The starting design is a 71-residue minibinder against the UPF0102 protein FYJ65_07235 from Mogibacterium. Every structure and effect described here is predicted, and none rests on a binding measurement.

Target sequence: MIGSKKLGDIGEQMAERVYAEDGFQILETNFRCRSGEIDIIAEKDFCFHFVEVKTRRGDDFGYPAEAVNETKLRRMQAAARYYMHMNRLENVRVQFDVVEIEVNQISNCI

Starting design: GKNAIIKPFEVKVKTPKKELQTYYALEVIIDGNIYTSFSKNPIEEFIKFLKKIYKKYGSEEVLKYIEKLKQ

Computed backbone of the complex, before any changes:
């Protein structure tokens, strides 16, 4: 049985691997500042991707209302601005990604 | 101790650029540590992963799981 905290750890590790396999350089994981947080910061071809990882169990019912997503997006954008300022990133391409991950516990058969 | 809990998972991933992809994951909890391996081609990769854990801890559960995967 997977708890929500352990589920999020699996999701982040999976997302990090997917980006690395796709040729991104992983710059930060679990980046936090006063203004907000970002799950993964990655770079490829002079484009900085600020990534939110959403992980759920396969049989979870509906997700929260859009207001929760809007609040998370605002904090993520604030953290991204802070990161870019601290690293003196100017005239770079920026993209915000949402990665959706579904985890299903299976029987002892693979 | 050297008792291990070994849990397999199916992980479906969708990113902005890619269609839905399926991976398999194996989580090993042993001696207070958590180890995870992800693979699209799980049998051989998971056997290698488990052998490294067995070399470190010597767990009978890990060894039995390796033999199960070889069948």
């Amino acid at each position: 049985m997977i708890g929500s905290k352990k589920l999020g750890d699996i999701g982040e590790q999976m997302a990090e691997r997917v980006y690395a396999e796709d040729g991104f350089q992983i710059l930060e994981t679990n980046f936090r500042c006063r203004s907000g947080e970002i799950d993964i910061i990655a770079e490829k071809d002079f484009c900085f991707h600020f990534v939110e990882v959403k992980t759920r169990r396969g049989d979870d019912f509906g997700y929260p209302a859009e207001a929760v997503n809007e609040t998370k997006l605002r904090r993520m954008q604030a953290a991204a601005r802070y990161y870019m300022h601290m690293n003196r990133l100017e005239n770079v391409r920026v993209q915000f990604d949402v990665v959706e991950i579904e985890v299903n516990q299976i029987s002892n058969c693979i | 101790g050297k008792n291990a809990i070994i849990k397999p998972f199916e992980v479906k991933v969708k990113t902005p650029k890619k269609e839905l992809q399926t991976y398999y994951a194996l989580e090993v909890i042993i001696d207070g540590n958590i180890y995870t391996s992800f693979s699209k081609n799980p049998i051989e990769e998971f056997i290698k992963f488990l052998k490294k854990i067995y070399k470190k801890y010597g767990s009978e559960e890990v060894l039995k799981y390796i033999e199960k995967l070889k069948q």

The binder's first strand runs alongside a target strand, with backbone hydrogen bonds joining binder P8, E10, K12 and K14 to target I106, N104, E102 and E100, respectively. Binder V11, V13, Y23 and F38 lie against a target helix around M14, while binder P42 and F46 meet target I110. Salt bridges link binder K18, E27 and E45 to target D22, K6 and R17, in that order.

Each mutant is made from the best design so far, called the incumbent, and compared with it. The starting design is the first incumbent.

## Mutant 1

The substitution is E to M at position 10, in the first strand, where the glutamate hydrogen-bonds to target N104 in addition to their backbone pairing. Predicted binding is reduced, and E10 stays. Methionine keeps only the backbone pairing, so the missing polar contact may explain the cost in this background.

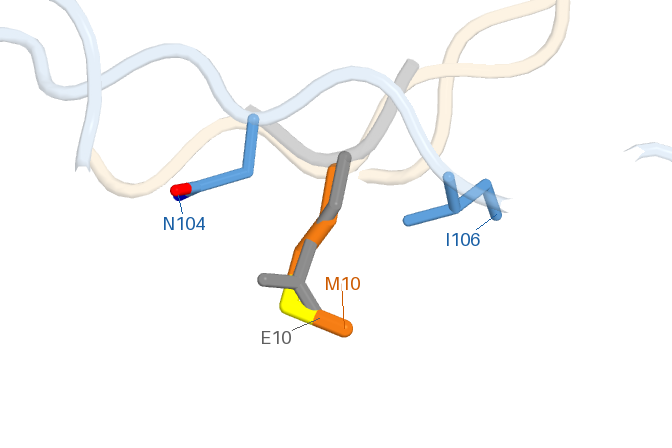
E to M at position 10, with the old side chain gray, the new one orange, and target N104 and I106 blue. Each close-up shows one of several predicted models, with close polar atoms joined by dashes; the discussion ignores those that don't recur across predictions.

## Mutant 2

K changes to R at position 14, whose backbone pairs with target E100. Predicted binding is essentially unchanged, and the incumbent stands. Arginine preserves the pairing and adds a salt bridge to E100. The attraction may be offset by the cost of removing water from the charges and restraining a flexible side chain.

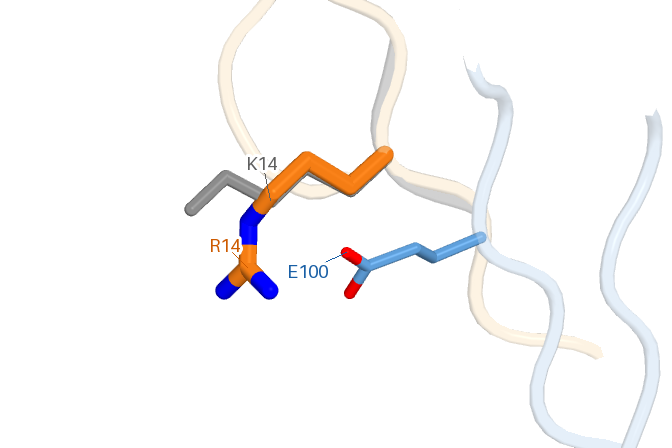
K to R at position 14, beside target E100.

## Mutant 3

This mutant combines K to G at position 14 with E to Q at position 45, in the first helix. K14 pairs with the backbone of target E100, and E45 forms a salt bridge with target R17. The combination is disfavored by the calculation and dropped. G14 still pairs, but Q45 has no lasting contact, and new contacts elsewhere with target G3, K5 and N104 do not compensate. The lost charge, a strand loosened by glycine, or both could be responsible.

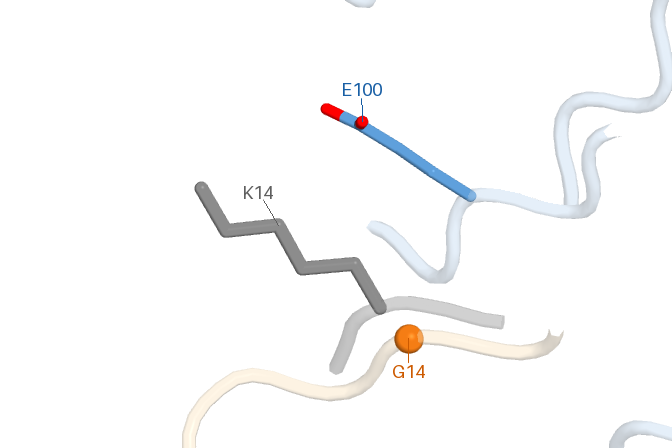
K to G at position 14, shown with target E100.

## Mutant 4

V to L at position 11 accompanies T to Y at position 36, in the third strand. V11 rests on target M14, while T36 only grazes target Q13. Predicted affinity increases, and both substitutions enter the incumbent. L11 reaches target I10, M14 and V103, and Y36 lies against I10 and Q13, while binder F38 gives up I10. The larger side chains probably cover this mostly nonpolar surface better, though their separate contributions are unresolved.

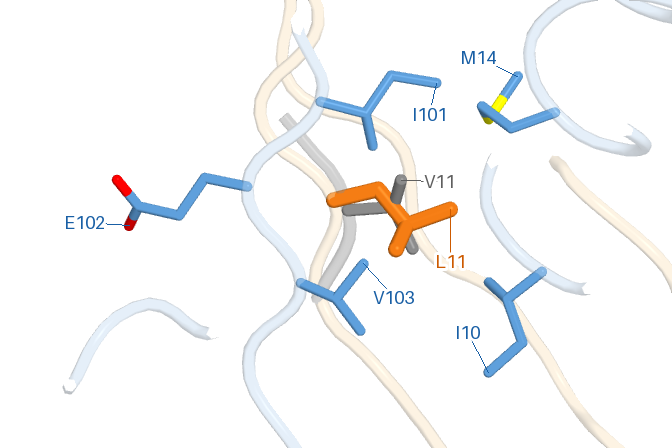
V to L at position 11, among target I10, M14, I101, E102 and V103.

## Mutant 5

In the second strand, I changes to P at position 29, where isoleucine makes marginal contact with target K6. The mutant scores far below the incumbent. Proline has no persistent target contact, and binder E10 loses its extra hydrogen bond to target N104. Because proline lacks an amide hydrogen and restricts the backbone, damage to the binder's sheet is a likelier cause than the small contact lost at this position.

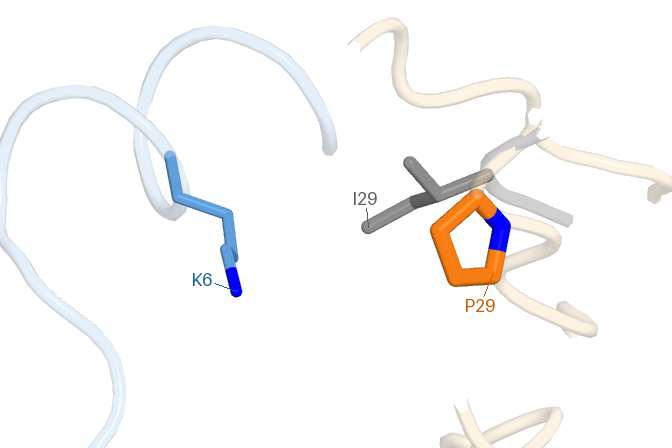
I to P at position 29, near target K6.

## Mutant 6

The substitutions are E to K at position 45 and Y to M at position 65, in the second helix. E45 pairs with the charge of target R17, and Y65 leans on target I110. Predicted binding is weaker, so neither is kept. The salt bridge disappears, M65 scarcely reaches I110, and binder F38 loses its backbone hydrogen bond to R17. Placing a positive charge near arginine plausibly hurts, but so might removing the aromatic ring.

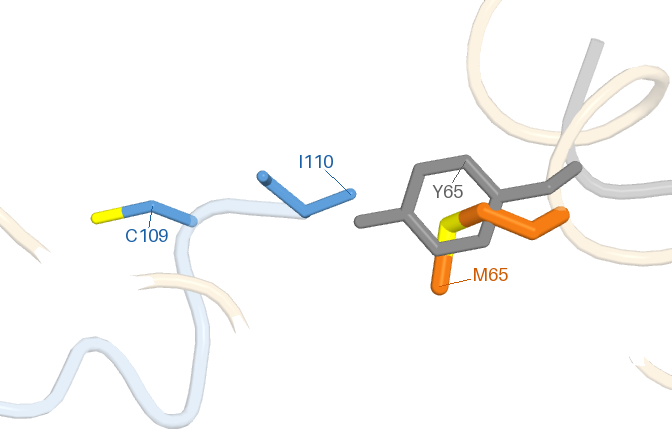
Y to M at position 65, with target C109 and I110.

## Mutant 7

K changes to T at position 17, a loop site that just brushes target Q95. The mutant scores about level with the incumbent and is not adopted. Threonine makes no sustained contact, which suggests that the lysine contributes little to the interface.

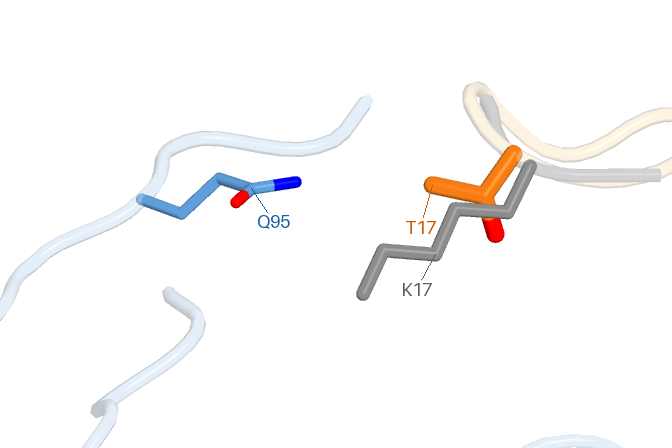
K to T at position 17, near target Q95.

## Mutant 8

Neighbors in the third strand change together: Y to E at position 35 and Y to E at position 36. Y35 has no stable target contact, whereas Y36 covers target I10 and Q13. Predicted affinity decreases, and both tyrosines stay. E35 remains out of contact, and E36 only skims Q13. Binder F38 picks up target I10 and R17, but L11 loses I10 and V13 loses M14. Reduced nonpolar cover may be the cause, although adjacent negative charges could also unsettle the strand.

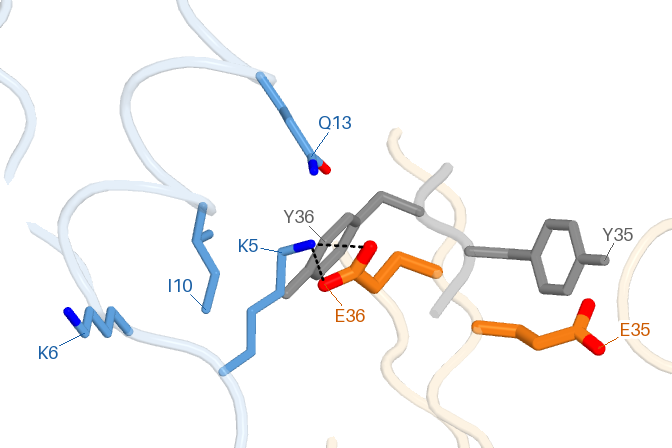
Y to E at positions 35 and 36, with target K5, K6, I10 and Q13.

## Mutant 9

The substitution is L to D at position 11, where leucine sits among target I10, M14 and V103. It is strongly disfavored by the calculation. Aspartate still meets M14 and V103 and hydrogen-bonds to the backbone of target N104, but it misses I10, and binder V13 loses M14. The new bond probably cannot repay the cost of burying a charge among hydrophobic groups.

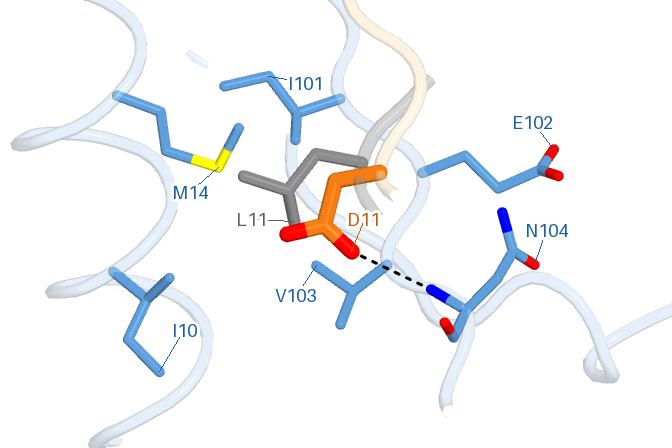
L to D at position 11, with target I10, M14, V103 and N104 among the neighbors.

## Mutant 10

E to M at position 10 recurs, now alongside L11 and Y36. Here the glutamate touches target I106 as well as hydrogen-bonding to N104. Predicted binding is about the same, and E10 is retained. Methionine bonds to N104 through its backbone and also lies against it, while binder F9 gains contact with N104, and P8 and Y65 with target N108. These additions may balance the loss, which would explain the difference from mutant 1.

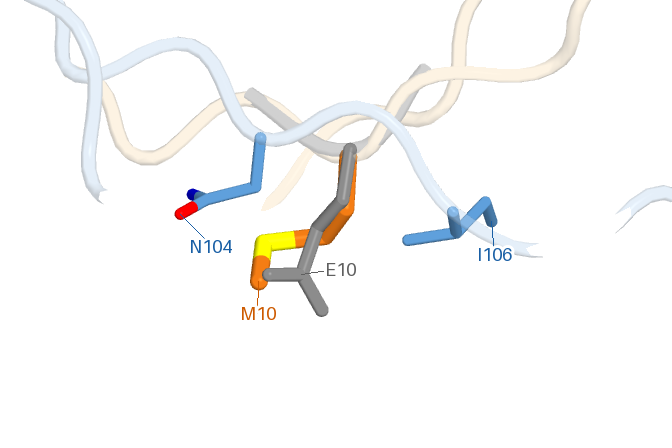
E to M at position 10, beside target N104 and I106.

## Mutant 11

Y changes to W at position 23, in the second strand. The tyrosine contacts target M14 and V18 and hydrogen-bonds to E21. This mutant scores above the incumbent and replaces it. Tryptophan spans M14, R17, V18 and E21 along the target helix, and binder Y65 and K68 now meet target C109. The broader ring appears to outweigh losing both the hydrogen bond to E21 and the extra one from binder E10 to target N104.

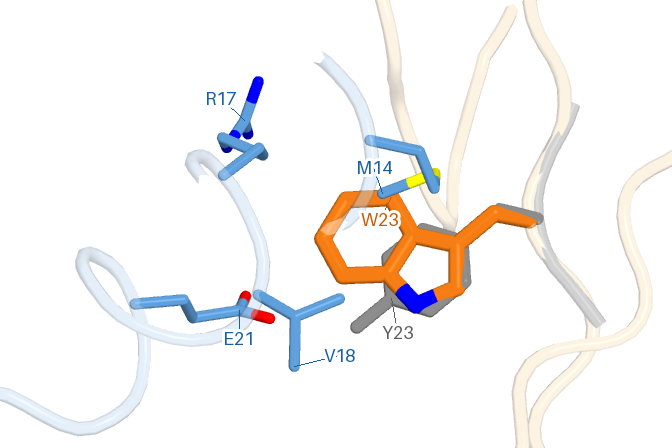
Y to W at position 23, against target M14, R17, V18 and E21.

## Mutant 12

In the loop after the first strand, T changes to A at position 15, where threonine rests against target V99. Predicted binding is improved, and A15 is carried forward. Alanine makes only glancing contact with target V18 and V99, so the contacts do not explain the gain. A small side chain without a hydroxyl may simply be easier to accommodate.

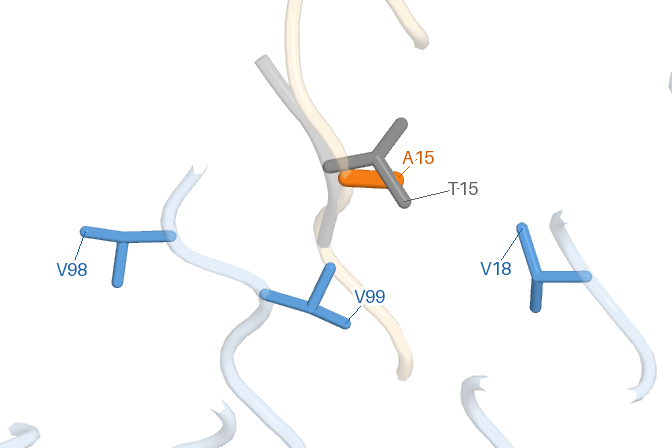
T to A at position 15, near target V18, V98 and V99.

## Mutant 13

The substitution is F to L at position 46, in the first helix, where the ring presses on target I110. Predicted affinity decreases sharply. Leucine hardly reaches I110, and binder Y65 loses target C109. Hydrophobic character alone seems insufficient: the ring's size and shape may both seat I110 and support the surrounding binder helices.

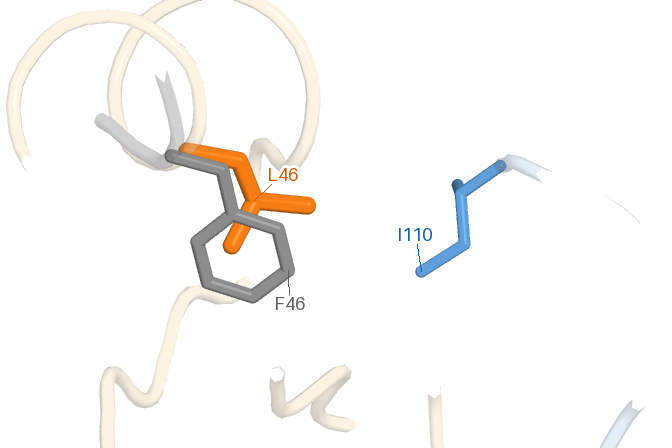
F to L at position 46, beside target I110.

## Mutant 14

L changes to S at position 11, replacing the side chain that bridges target I10, M14 and V103. Predicted binding is much weaker. Serine retains M14 and V103 but not I10, and among other shifts binder Y24 loses target I106. Since neutral serine and charged aspartate both fare poorly, this site probably needs nonpolar bulk as well as an absence of charge.

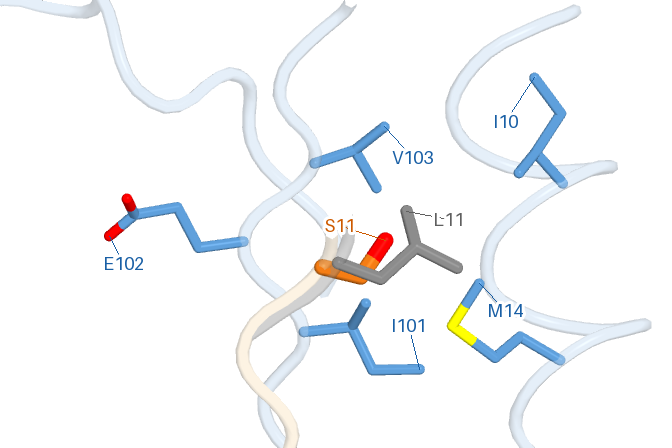
L to S at position 11, among target I10, M14, I101, E102 and V103.

## Mutant 15

F to Y at position 9 is paired with E to W at position 27. F9, in the first strand, contacts target I2, I10, V103 and Q105; E27, in the second, lies against target K6 and forms a salt bridge with it. The pair scores below the incumbent. Y9 keeps the same partners, and W27 touches I2, K6 and I10, but the salt bridge is gone, as is the one from binder E45 to target R17. Added packing may not replace these charge pairs, though the new hydroxyl could also carry a cost.

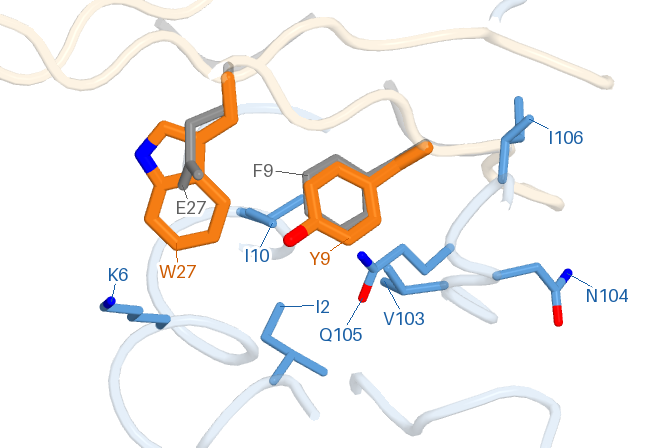
F to Y at position 9 and E to W at position 27, with target residues including I2, K6, I10, V103 and Q105.

## Mutant 16

This mutant carries F to S at position 9 and W to D at position 23. F9 sits among target I2, I10, V103 and Q105, and W23 covers target M14, R17, V18 and E21. Predicted binding is greatly reduced. The binder can no longer be placed reliably, so new contacts cannot be assigned. Exchanging both aromatic groups for small polar ones probably removes too much nonpolar surface, but their effects cannot be separated.

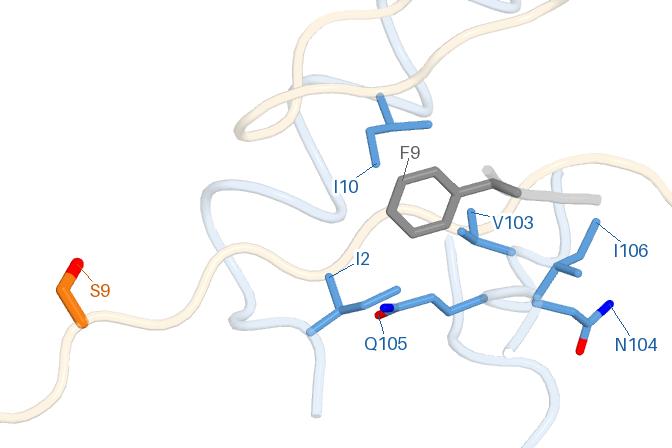
F to S at position 9, with the mutant overlaid on the incumbent's pose near target I2, I10, V103 and Q105.

## Mutant 17

A changes to Y at position 15, where alanine lightly touches target V18 and V99. The calculation disfavors the substitution, and A15 stays. Tyrosine contacts target V18, Y19 and D22 and hydrogen-bonds to D22, while binder Y24 loses target I106. Together with the threonine comparison, this suggests that bulk here disturbs the wider fit even when it adds local contacts.

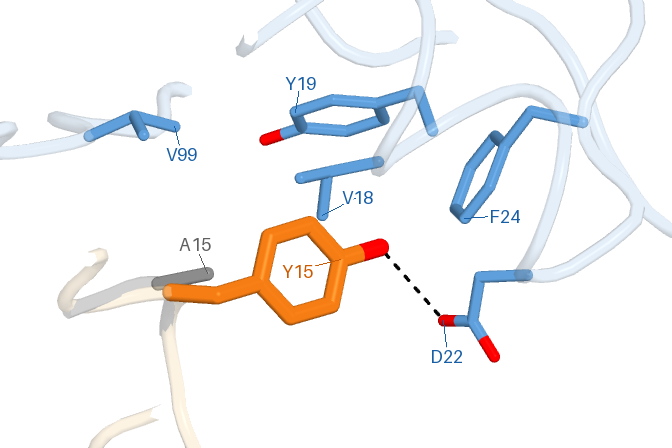
A to Y at position 15, with target V18, Y19, D22, F24 and V99.

## Mutant 18

The substitution is K to G at position 18, a loop residue that forms a salt bridge with target D22. Predicted affinity decreases, leaving the incumbent in place. Glycine holds no contact with the target, and binder Y24 loses target I106. The missing charge pair is a likely cause, perhaps compounded by a more flexible loop.

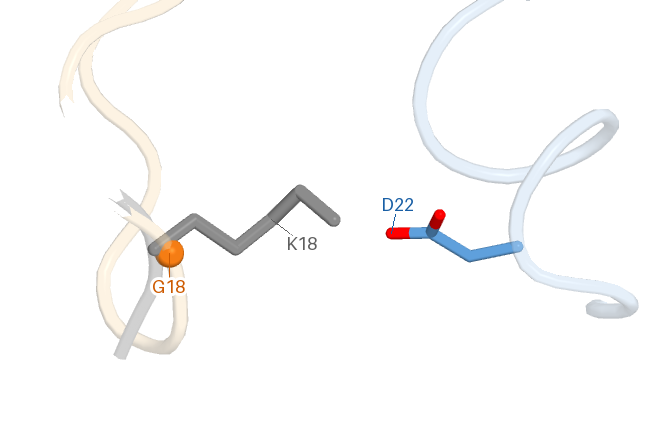
K to G at position 18, near target D22.

## Mutant 19

In the first helix, P changes to I at position 42, where proline lies against target I110. Predicted binding is weaker, and P42 is retained. Isoleucine does not engage the target consistently; binder E10 and Y24 also lose target I106, and Y65 loses C109, although K68 gains a hydrogen bond to the backbone of target N108. Proline's compact, rigid ring may help shape the surface that receives this end of the target.

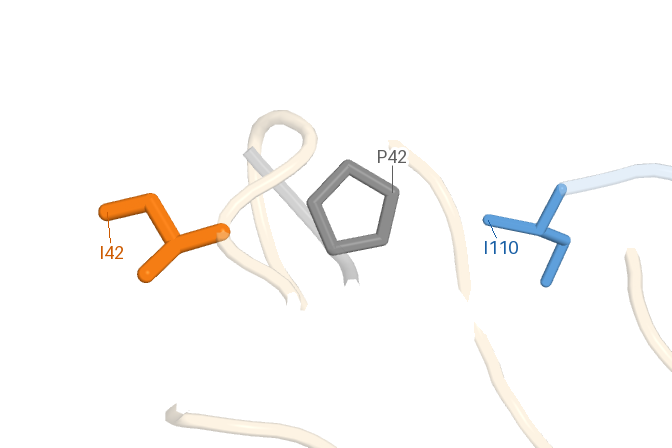
P to I at position 42, beside target I110.

## The final design

The best design overall is mutant 12, which scores far above the start and has a confidently predicted interface. It carries V to L at position 11, T to A at position 15, Y to W at position 23 and T to Y at position 36.

Final sequence: GKNAIIKPFELKVKAPKKELQTWYALEVIIDGNIYYSFSKNPIEEFIKFLKKIYKKYGSEEVLKYIEKLKQ

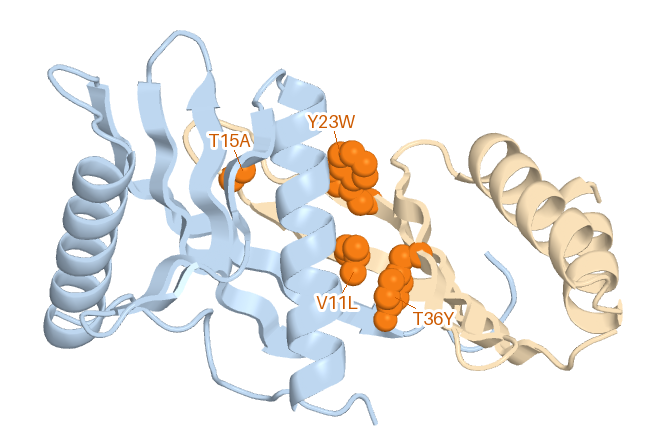
The whole final complex, with the target pale blue, the binder pale orange and side chains that differ from the start as orange spheres.

The predictions favor a binder that pairs a strand with target E100 to I106 and lays nonpolar side chains over the neighboring helix. Leucine suits binder position 11, between target I10, M14 and V103, and tryptophan suits position 23, across target M14 to E21. Binder F9 and Y36 extend this surface, although the evidence for each comes only from paired substitutions. At target I110, the preferred partners are the binder's compact P42 and aromatic F46.

Around this core, the calculation favors a small residue at binder position 15 and complementary charges: K18 facing target D22 and, less certainly, E27 facing K6 and E45 facing R17. It argues against polar or charged residues at position 11, proline in the sheet at position 29, leucine in place of the ring at position 46, and bulk at position 15. Extra contacts alone are an unreliable guide, since neither the salt bridge from R14 nor the hydrogen bond from Y15 brings stronger predicted binding.